An aspartate in an exposed loop sits at the heart of this site on Head closure Hc1, with aromatic and aliphatic residues nearby. The binder is a nanobody, numbered sequentially along its chain. All structures and binding outcomes here are computed predictions, not measurements.

Target: MAKYDYAGAEKRARKQIDRYGTKYEGVRPAYVYRDESGKEVKVPQGTVSAVGLPVDFGFAEYQNLGVSVGDVKFICYSDDVLKVGDRFTLLGKTFRIKDPRPVAPGGSTIVYRCHMTGV

Starting nanobody: EVQLVESGGGLVQAGDSLRLSCTASGRTLDGYKVAWFRQAPGKEREFVSVIVVLFDITDYADSVRGRFSISADSAKNTVYLQMNSLKPEDTAVYYCAVGPLATGGGYGSREAYDHWGQGTQVTVSS

Modelled complex:
């Protein structure tokens, strides 16, 4: 197959997201880590946002990729860097990002195809 | 009201090709998932293929991967299933189905689809 037009596909995906999607306000849970000196650092709960829509997983993904019944894709874009554990309410249910799956052909993430699982 | 009409079925010999069509009225298919299922006599209806035009997503059951190809013509509000290298085990009634993009049940679940066509018979003789 000839080189895939990533820029054209990204523009189409964003256009469809803007047409069919919704802005979601989500939550980034608080966490703790140890810095290089061994000191405990607490990061408080934050907010994230994304524009997108949920989409079902395919047949092969259920068989091969650890997708559970109830999981959805969240196809979205965001000014935030989305991370594992970020939570969004989709379809009236709270989900967390299990895998953000960014699409970043030039090194900058344009869209995400997040694997969302129920909290 | 959504209606789906399948066409293109028939009697063919093993190794032949057929192209099925599914034309929708009452909604444009662009914002939905559209799938083909099939049902052989005495068996449950099983997933064959799905397309989500909005995001260029296609998927296939393992039994047809590499032989069948799903595509769409949005201007005609029509989804196609190109079936190549047909085998007697492909004999079934083929159904077109449409549903919302997300239900949480995945593309392969019959419950993920809310409108179904009447079906078109495909018979592959040995």

At the outset, the target's Asp56 forms a salt bridge with binder Lys33 and hydrogen bonds with CDR3, while CDR2 rests against target Gln16, Ile17 and Tyr20. Each design alters the working design, the best nanobody so far.

## Design 1

Would p.Leu54Pro be a step backward? No, it is a predicted step forward, and it is kept. In CDR2, leucine touches target Gln16 and Tyr20, proline only Tyr20. Binder Phe55 loses target Val55, but binder Asp30 gains a salt bridge to target Arg19 and a hydrogen bond to Tyr20. Proline's rigidity may position the neighbouring loops favorably.

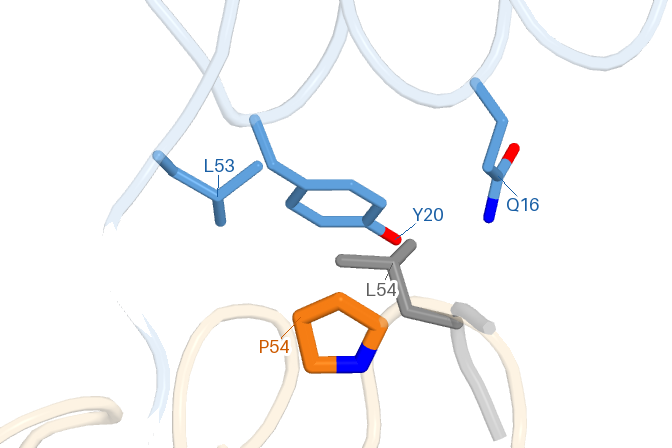
p.Leu54Pro near target Gln16, Tyr20 and Leu53, with the old side chain gray, the new orange and target residues blue. The close-ups each come from a single predicted structure, whose polar contacts are dashed; a bond that most other predictions lack is treated as absent in the text.

## Design 2

Is p.Leu101Phe an improvement over the working design? No, it is a predicted setback. This CDR3 residue keeps its backbone hydrogen bond to target Asp56 and adds contacts with target Tyr20, Leu53 and Val55. However, binder Phe55 loses target Ile75, suggesting that the two rings compete for space.

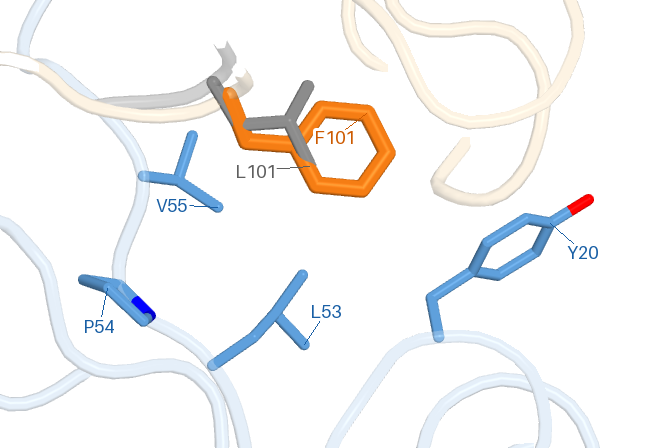
p.Leu101Phe beside target Tyr20, Leu53 and Val55.

## Design 3

Does p.Asp59Trp/p.Leu101Phe strengthen the hold on the target? No, predicted binding is far weaker. Previously, CDR2's Asp59 bonds to the backbone of target Phe59, and binder Leu101 to that of Asp56; now no reliable arrangement emerges. Phe101 alone costs less, implicating tryptophan or the combination.

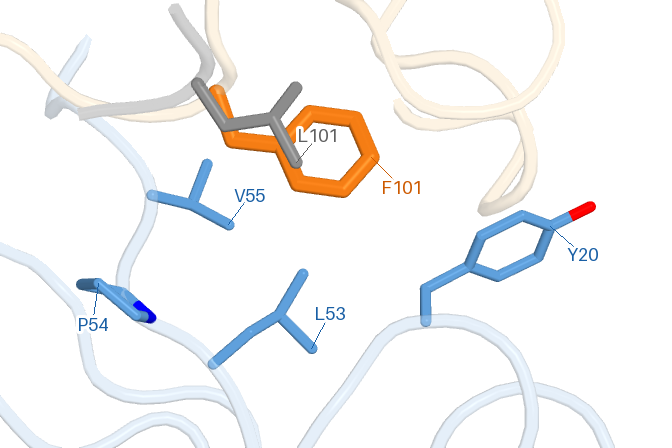
The p.Leu101Phe replacement with target Tyr20, Leu53 and Val55.

## Design 4

Would you expect p.Pro54Phe to destabilise the complex? Yes, the modelled complex is greatly destabilised. Phenylalanine reaches target Gln16 and Arg19 as well as Tyr20, but binder Asp30 stops packing against Tyr20 and binder Phe55 leaves Gln16. The ring probably displaces its neighbours while sacrificing proline's rigidity.

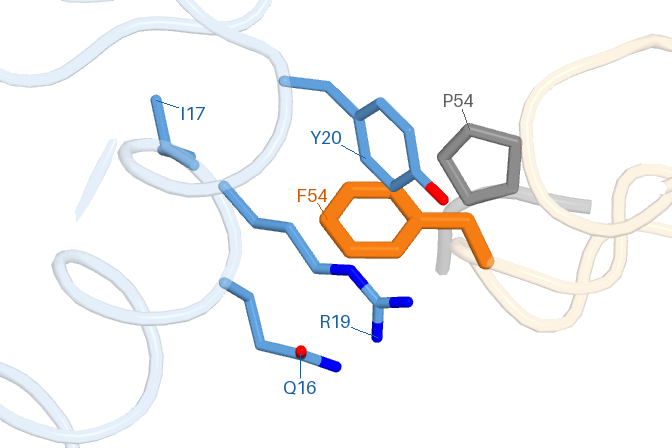
p.Pro54Phe beside target Gln16, Arg19 and Tyr20.

## Design 5

Would you expect p.Gly105Leu to loosen the hold? No, the predicted hold tightens, and leucine joins the working design. This CDR3 glycine only grazes target Asp56 and Tyr62, and leucine adds just a brush with Val69. Such faint contacts do not explain the gain.

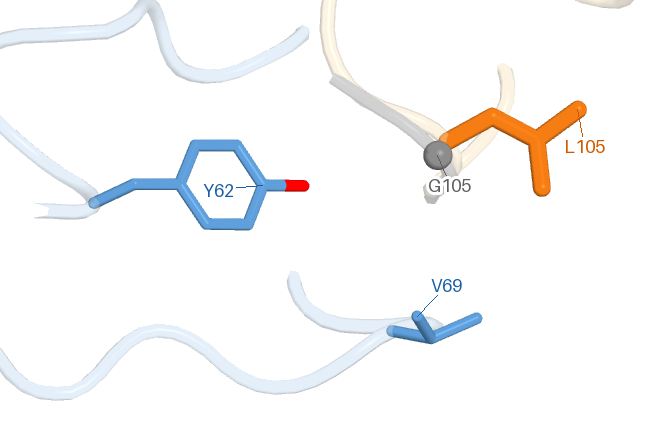
p.Gly105Leu near target Tyr62 and Val69.

## Design 6

Would p.Thr103Lys be a step backward? Yes, predicted binding worsens. In CDR3, threonine bonds to target Asp56 through both backbone and side chain; lysine retains only the backbone bond. Although binder Phe55 gains target Ile17, a well-placed hydroxyl seems more useful here than a flexible positive charge.

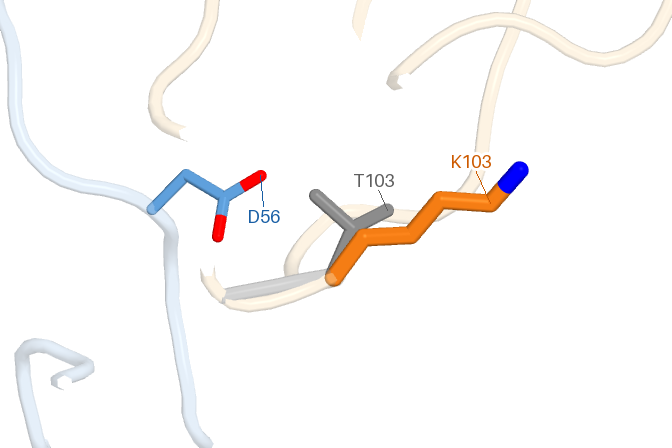
p.Thr103Lys beside target Asp56.

## Design 7

Does p.Gly108Phe improve on the working design? Yes, it is a predicted improvement and carries forward. Glycine scarcely reaches target Phe59, whereas phenylalanine lies against Gly58, Phe59 and Tyr62, plausibly covering an aromatic patch from CDR3. Binder Phe55 also gains target Ile17, while binder Pro54 loses a backbone hydrogen bond to target Gln16.

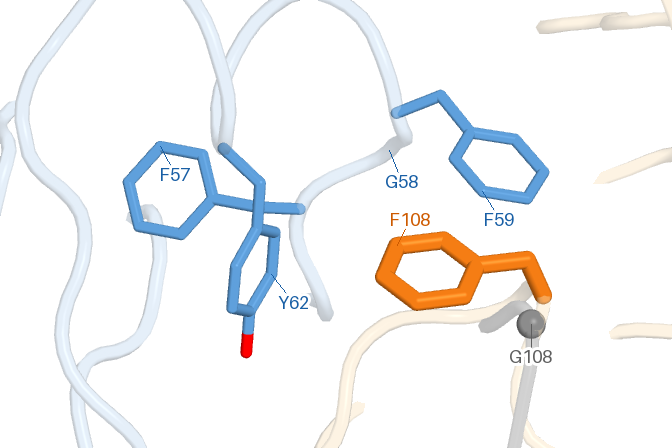
p.Gly108Phe with target Gly58, Phe59 and Tyr62.

## Design 8

Does p.Gly106Leu strengthen binding? No, computed binding weakens sharply. The glycine's backbone hydrogen bond to target Tyr62 gives way to packing against Phe57 and Tyr62, and binder Phe108 loses target Gly58. Gains elsewhere do not compensate; this CDR3 turn may need glycine's small size or flexibility.

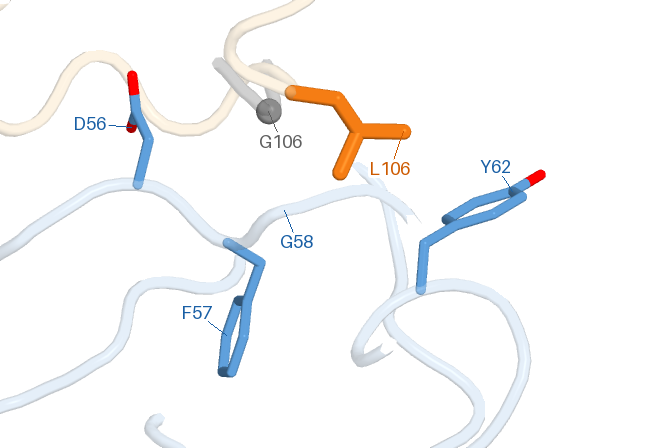
p.Gly106Leu beside target Phe57 and Tyr62.

## Design 9

Would you expect p.Phe55Pro to destabilise the complex? Yes, it is predicted to be less stable. The CDR2 phenylalanine nestles among target Gln16, Ile17, Leu53 and Ile75, while proline makes no lasting contact. Binder Asp30 also loses its bonds to target Arg19 and Tyr20. This largely hydrophobic patch apparently needs a substantial side chain.

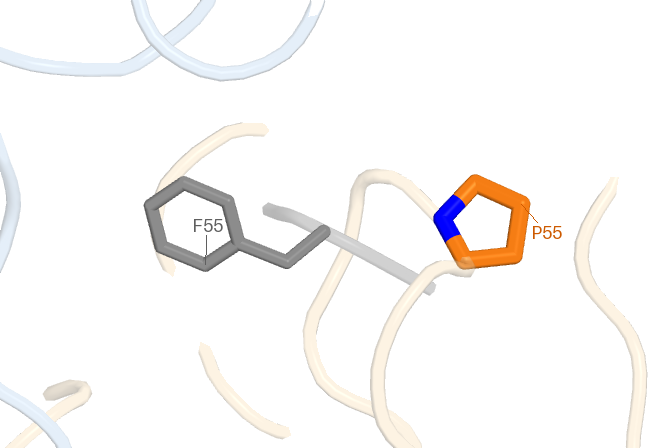
p.Phe55Pro, with the old binder superimposed on the new pose and no target residue close enough to draw.

## Design 10

Would you expect p.Phe108Tyr to loosen the hold? Yes, the modelled hold loosens. Tyrosine keeps target Phe59 but loses Gly58 and Tyr62, and binder Tyr107 loses its backbone hydrogen bond to target Phe57. Accommodating the extra hydroxyl may shift the ring and its neighbour.

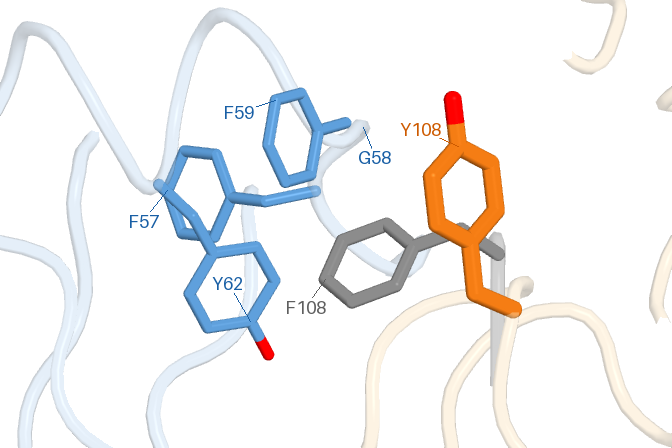
p.Phe108Tyr near target Phe57, Gly58, Phe59 and Tyr62.

## Design 11

Would p.Ser109Asn be a step backward? No, the prediction is more like standing still, and serine stays. Neither residue touches the target consistently, which probably explains this CDR3 position's indifference.

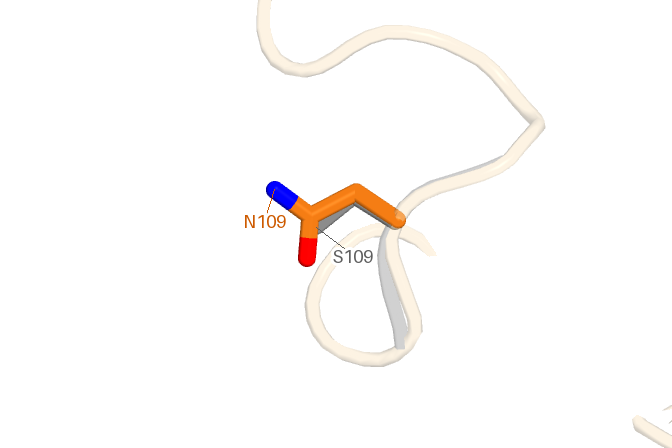
p.Ser109Asn, with no target residue near enough to show.

## Design 12

Is p.Pro54Asn an improvement? No, it is a predicted step backward. Asparagine preserves the packing on target Tyr20 and adds a hydrogen bond to it, and binder Phe55 reaches Tyr20 too. These contacts cannot explain the decline, but leucine, phenylalanine and asparagine all trail proline, suggesting that loop shape matters.

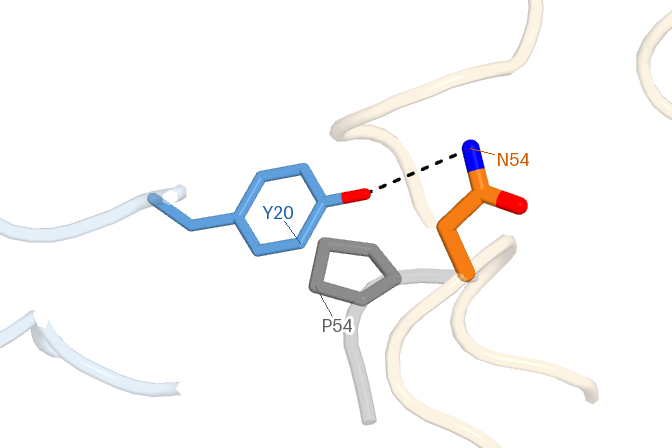
p.Pro54Asn beside target Tyr20, with the old binder superimposed on the new pose.

## Design 13

Does p.Leu101Pro strengthen the hold? No, predicted binding gets weaker. The backbone contact with target Asp56 persists, but leucine's packing on target Val55 disappears. Binder Phe55 loses target Ile17 and Ile75, and Asp30 loses its salt bridge. Leucine may be the size that fills this space without disturbing Phe55.

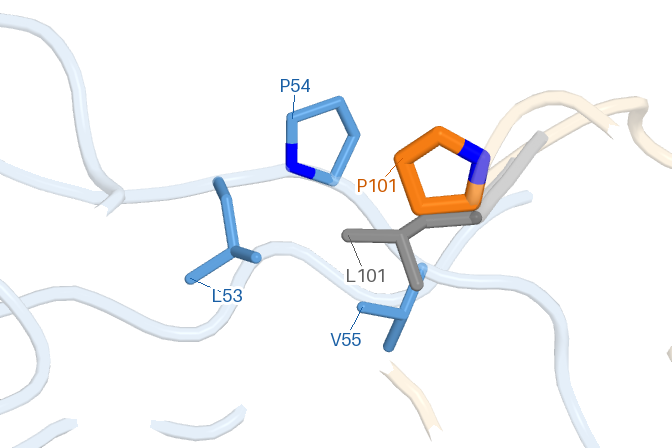
p.Leu101Pro near target Leu53, Pro54 and Val55.

## Design 14

Would you expect p.Asp59Phe/p.Tyr107Ser to destabilise the complex? No, predicted stability stays about the same, and neither replacement is kept. Binder position 59 goes from grazing the target to packing against its Gly58 and Glu61. Serine gives up tyrosine's packing on target residues 56–58 but keeps the backbone bond to Phe57 and adds a side-chain one. Binder Gly106 loses its bond to target Tyr62. Gains and losses may cancel.

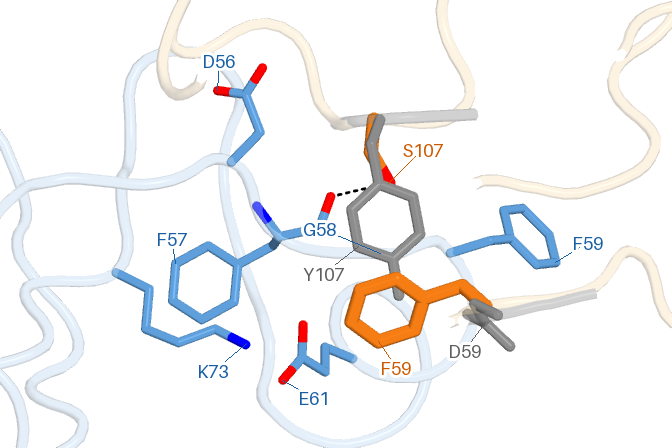
p.Asp59Phe/p.Tyr107Ser around target Phe57, Gly58 and Glu61.

## Design 15

Would you expect p.Leu101Thr/p.Ala112Pro to loosen the hold? Yes, it is predicted to loosen. Threonine trades packing on target Val55 for a hydrogen bond to target Pro54's backbone. CDR3 position 112 only skims target Asp56 either way. Binder Asp30 loses its polar bonds and binder Phe55 loses target Ile75, as with other Leu101 replacements, though neither change can be blamed alone.

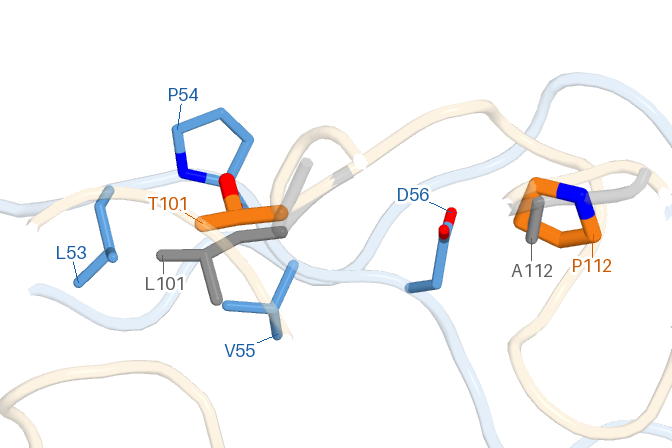
p.Leu101Thr/p.Ala112Pro near target Pro54, Val55 and Asp56.

## Design 16

Would p.Gly31Ile/p.Leu105Asn be a step backward? No, it is a predicted advance, and both are kept. In CDR1, isoleucine packs against target Tyr20, which glycine hardly reaches. Asparagine, like leucine, only brushes target Asp56, Tyr62 and Val69. Binder Pro54 regains its bond to target Gln16, while Asp30 loses its bonds to target Arg19 and Tyr20. Covering Tyr20 may help, but the two effects are not separated.

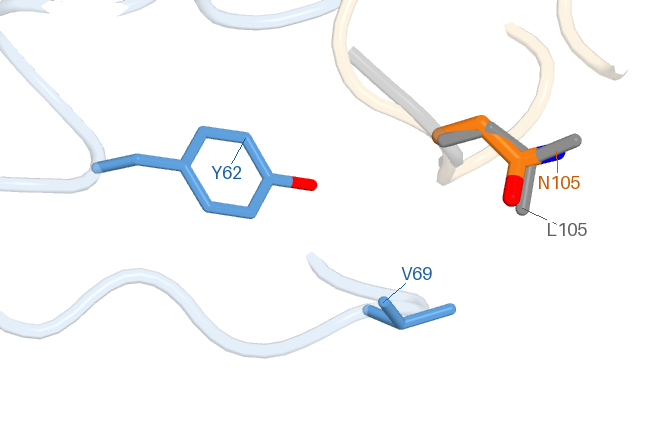
The p.Leu105Asn replacement near target Tyr62 and Val69.

## What the target wants

Design 16 is the best overall, with a confidently modelled interface and far better predicted binding than the start. It carries p.Gly31Ile/p.Leu54Pro/p.Gly105Asn/p.Gly108Phe.

Final nanobody: EVQLVESGGGLVQAGDSLRLSCTASGRTLDIYKVAWFRQAPGKEREFVSVIVVPFDITDYADSVRGRFSISADSAKNTVYLQMNSLKPEDTAVYYCAVGPLATGNGYFSREAYDHWGQGTQVTVSS

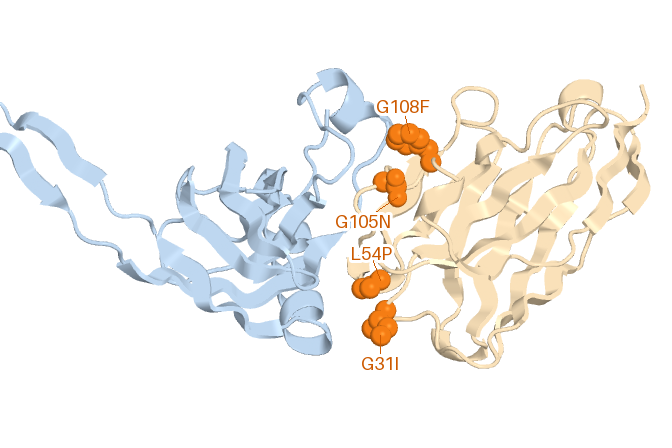
The final complex, with the target pale blue, the binder pale orange and side chains that differ from the start as orange spheres.

The predictions favor a polar centre flanked by well-fitted nonpolar side chains. Target Asp56 is held by binder Lys33, the hydroxyl of Thr103 and the CDR3 backbone. On one side, binder Phe55 covers target Ile17, Leu53 and Ile75, medium-sized Leu101 meets target Val55, and rigid Pro54 joins Ile31 against target Tyr20. On the other, binder Phe108 offers a plain aromatic ring to target Phe59 and Tyr62, while Gly106 and Tyr107 supply backbone hydrogen bonds.

They disfavor bulk at binder positions 54 and 106, a ring at 101, lysine at 103, a hydroxyl on the ring at 108 and loss of the large side chain at 55. Extra contacts alone are a poor guide, especially when neighbouring residues lose theirs.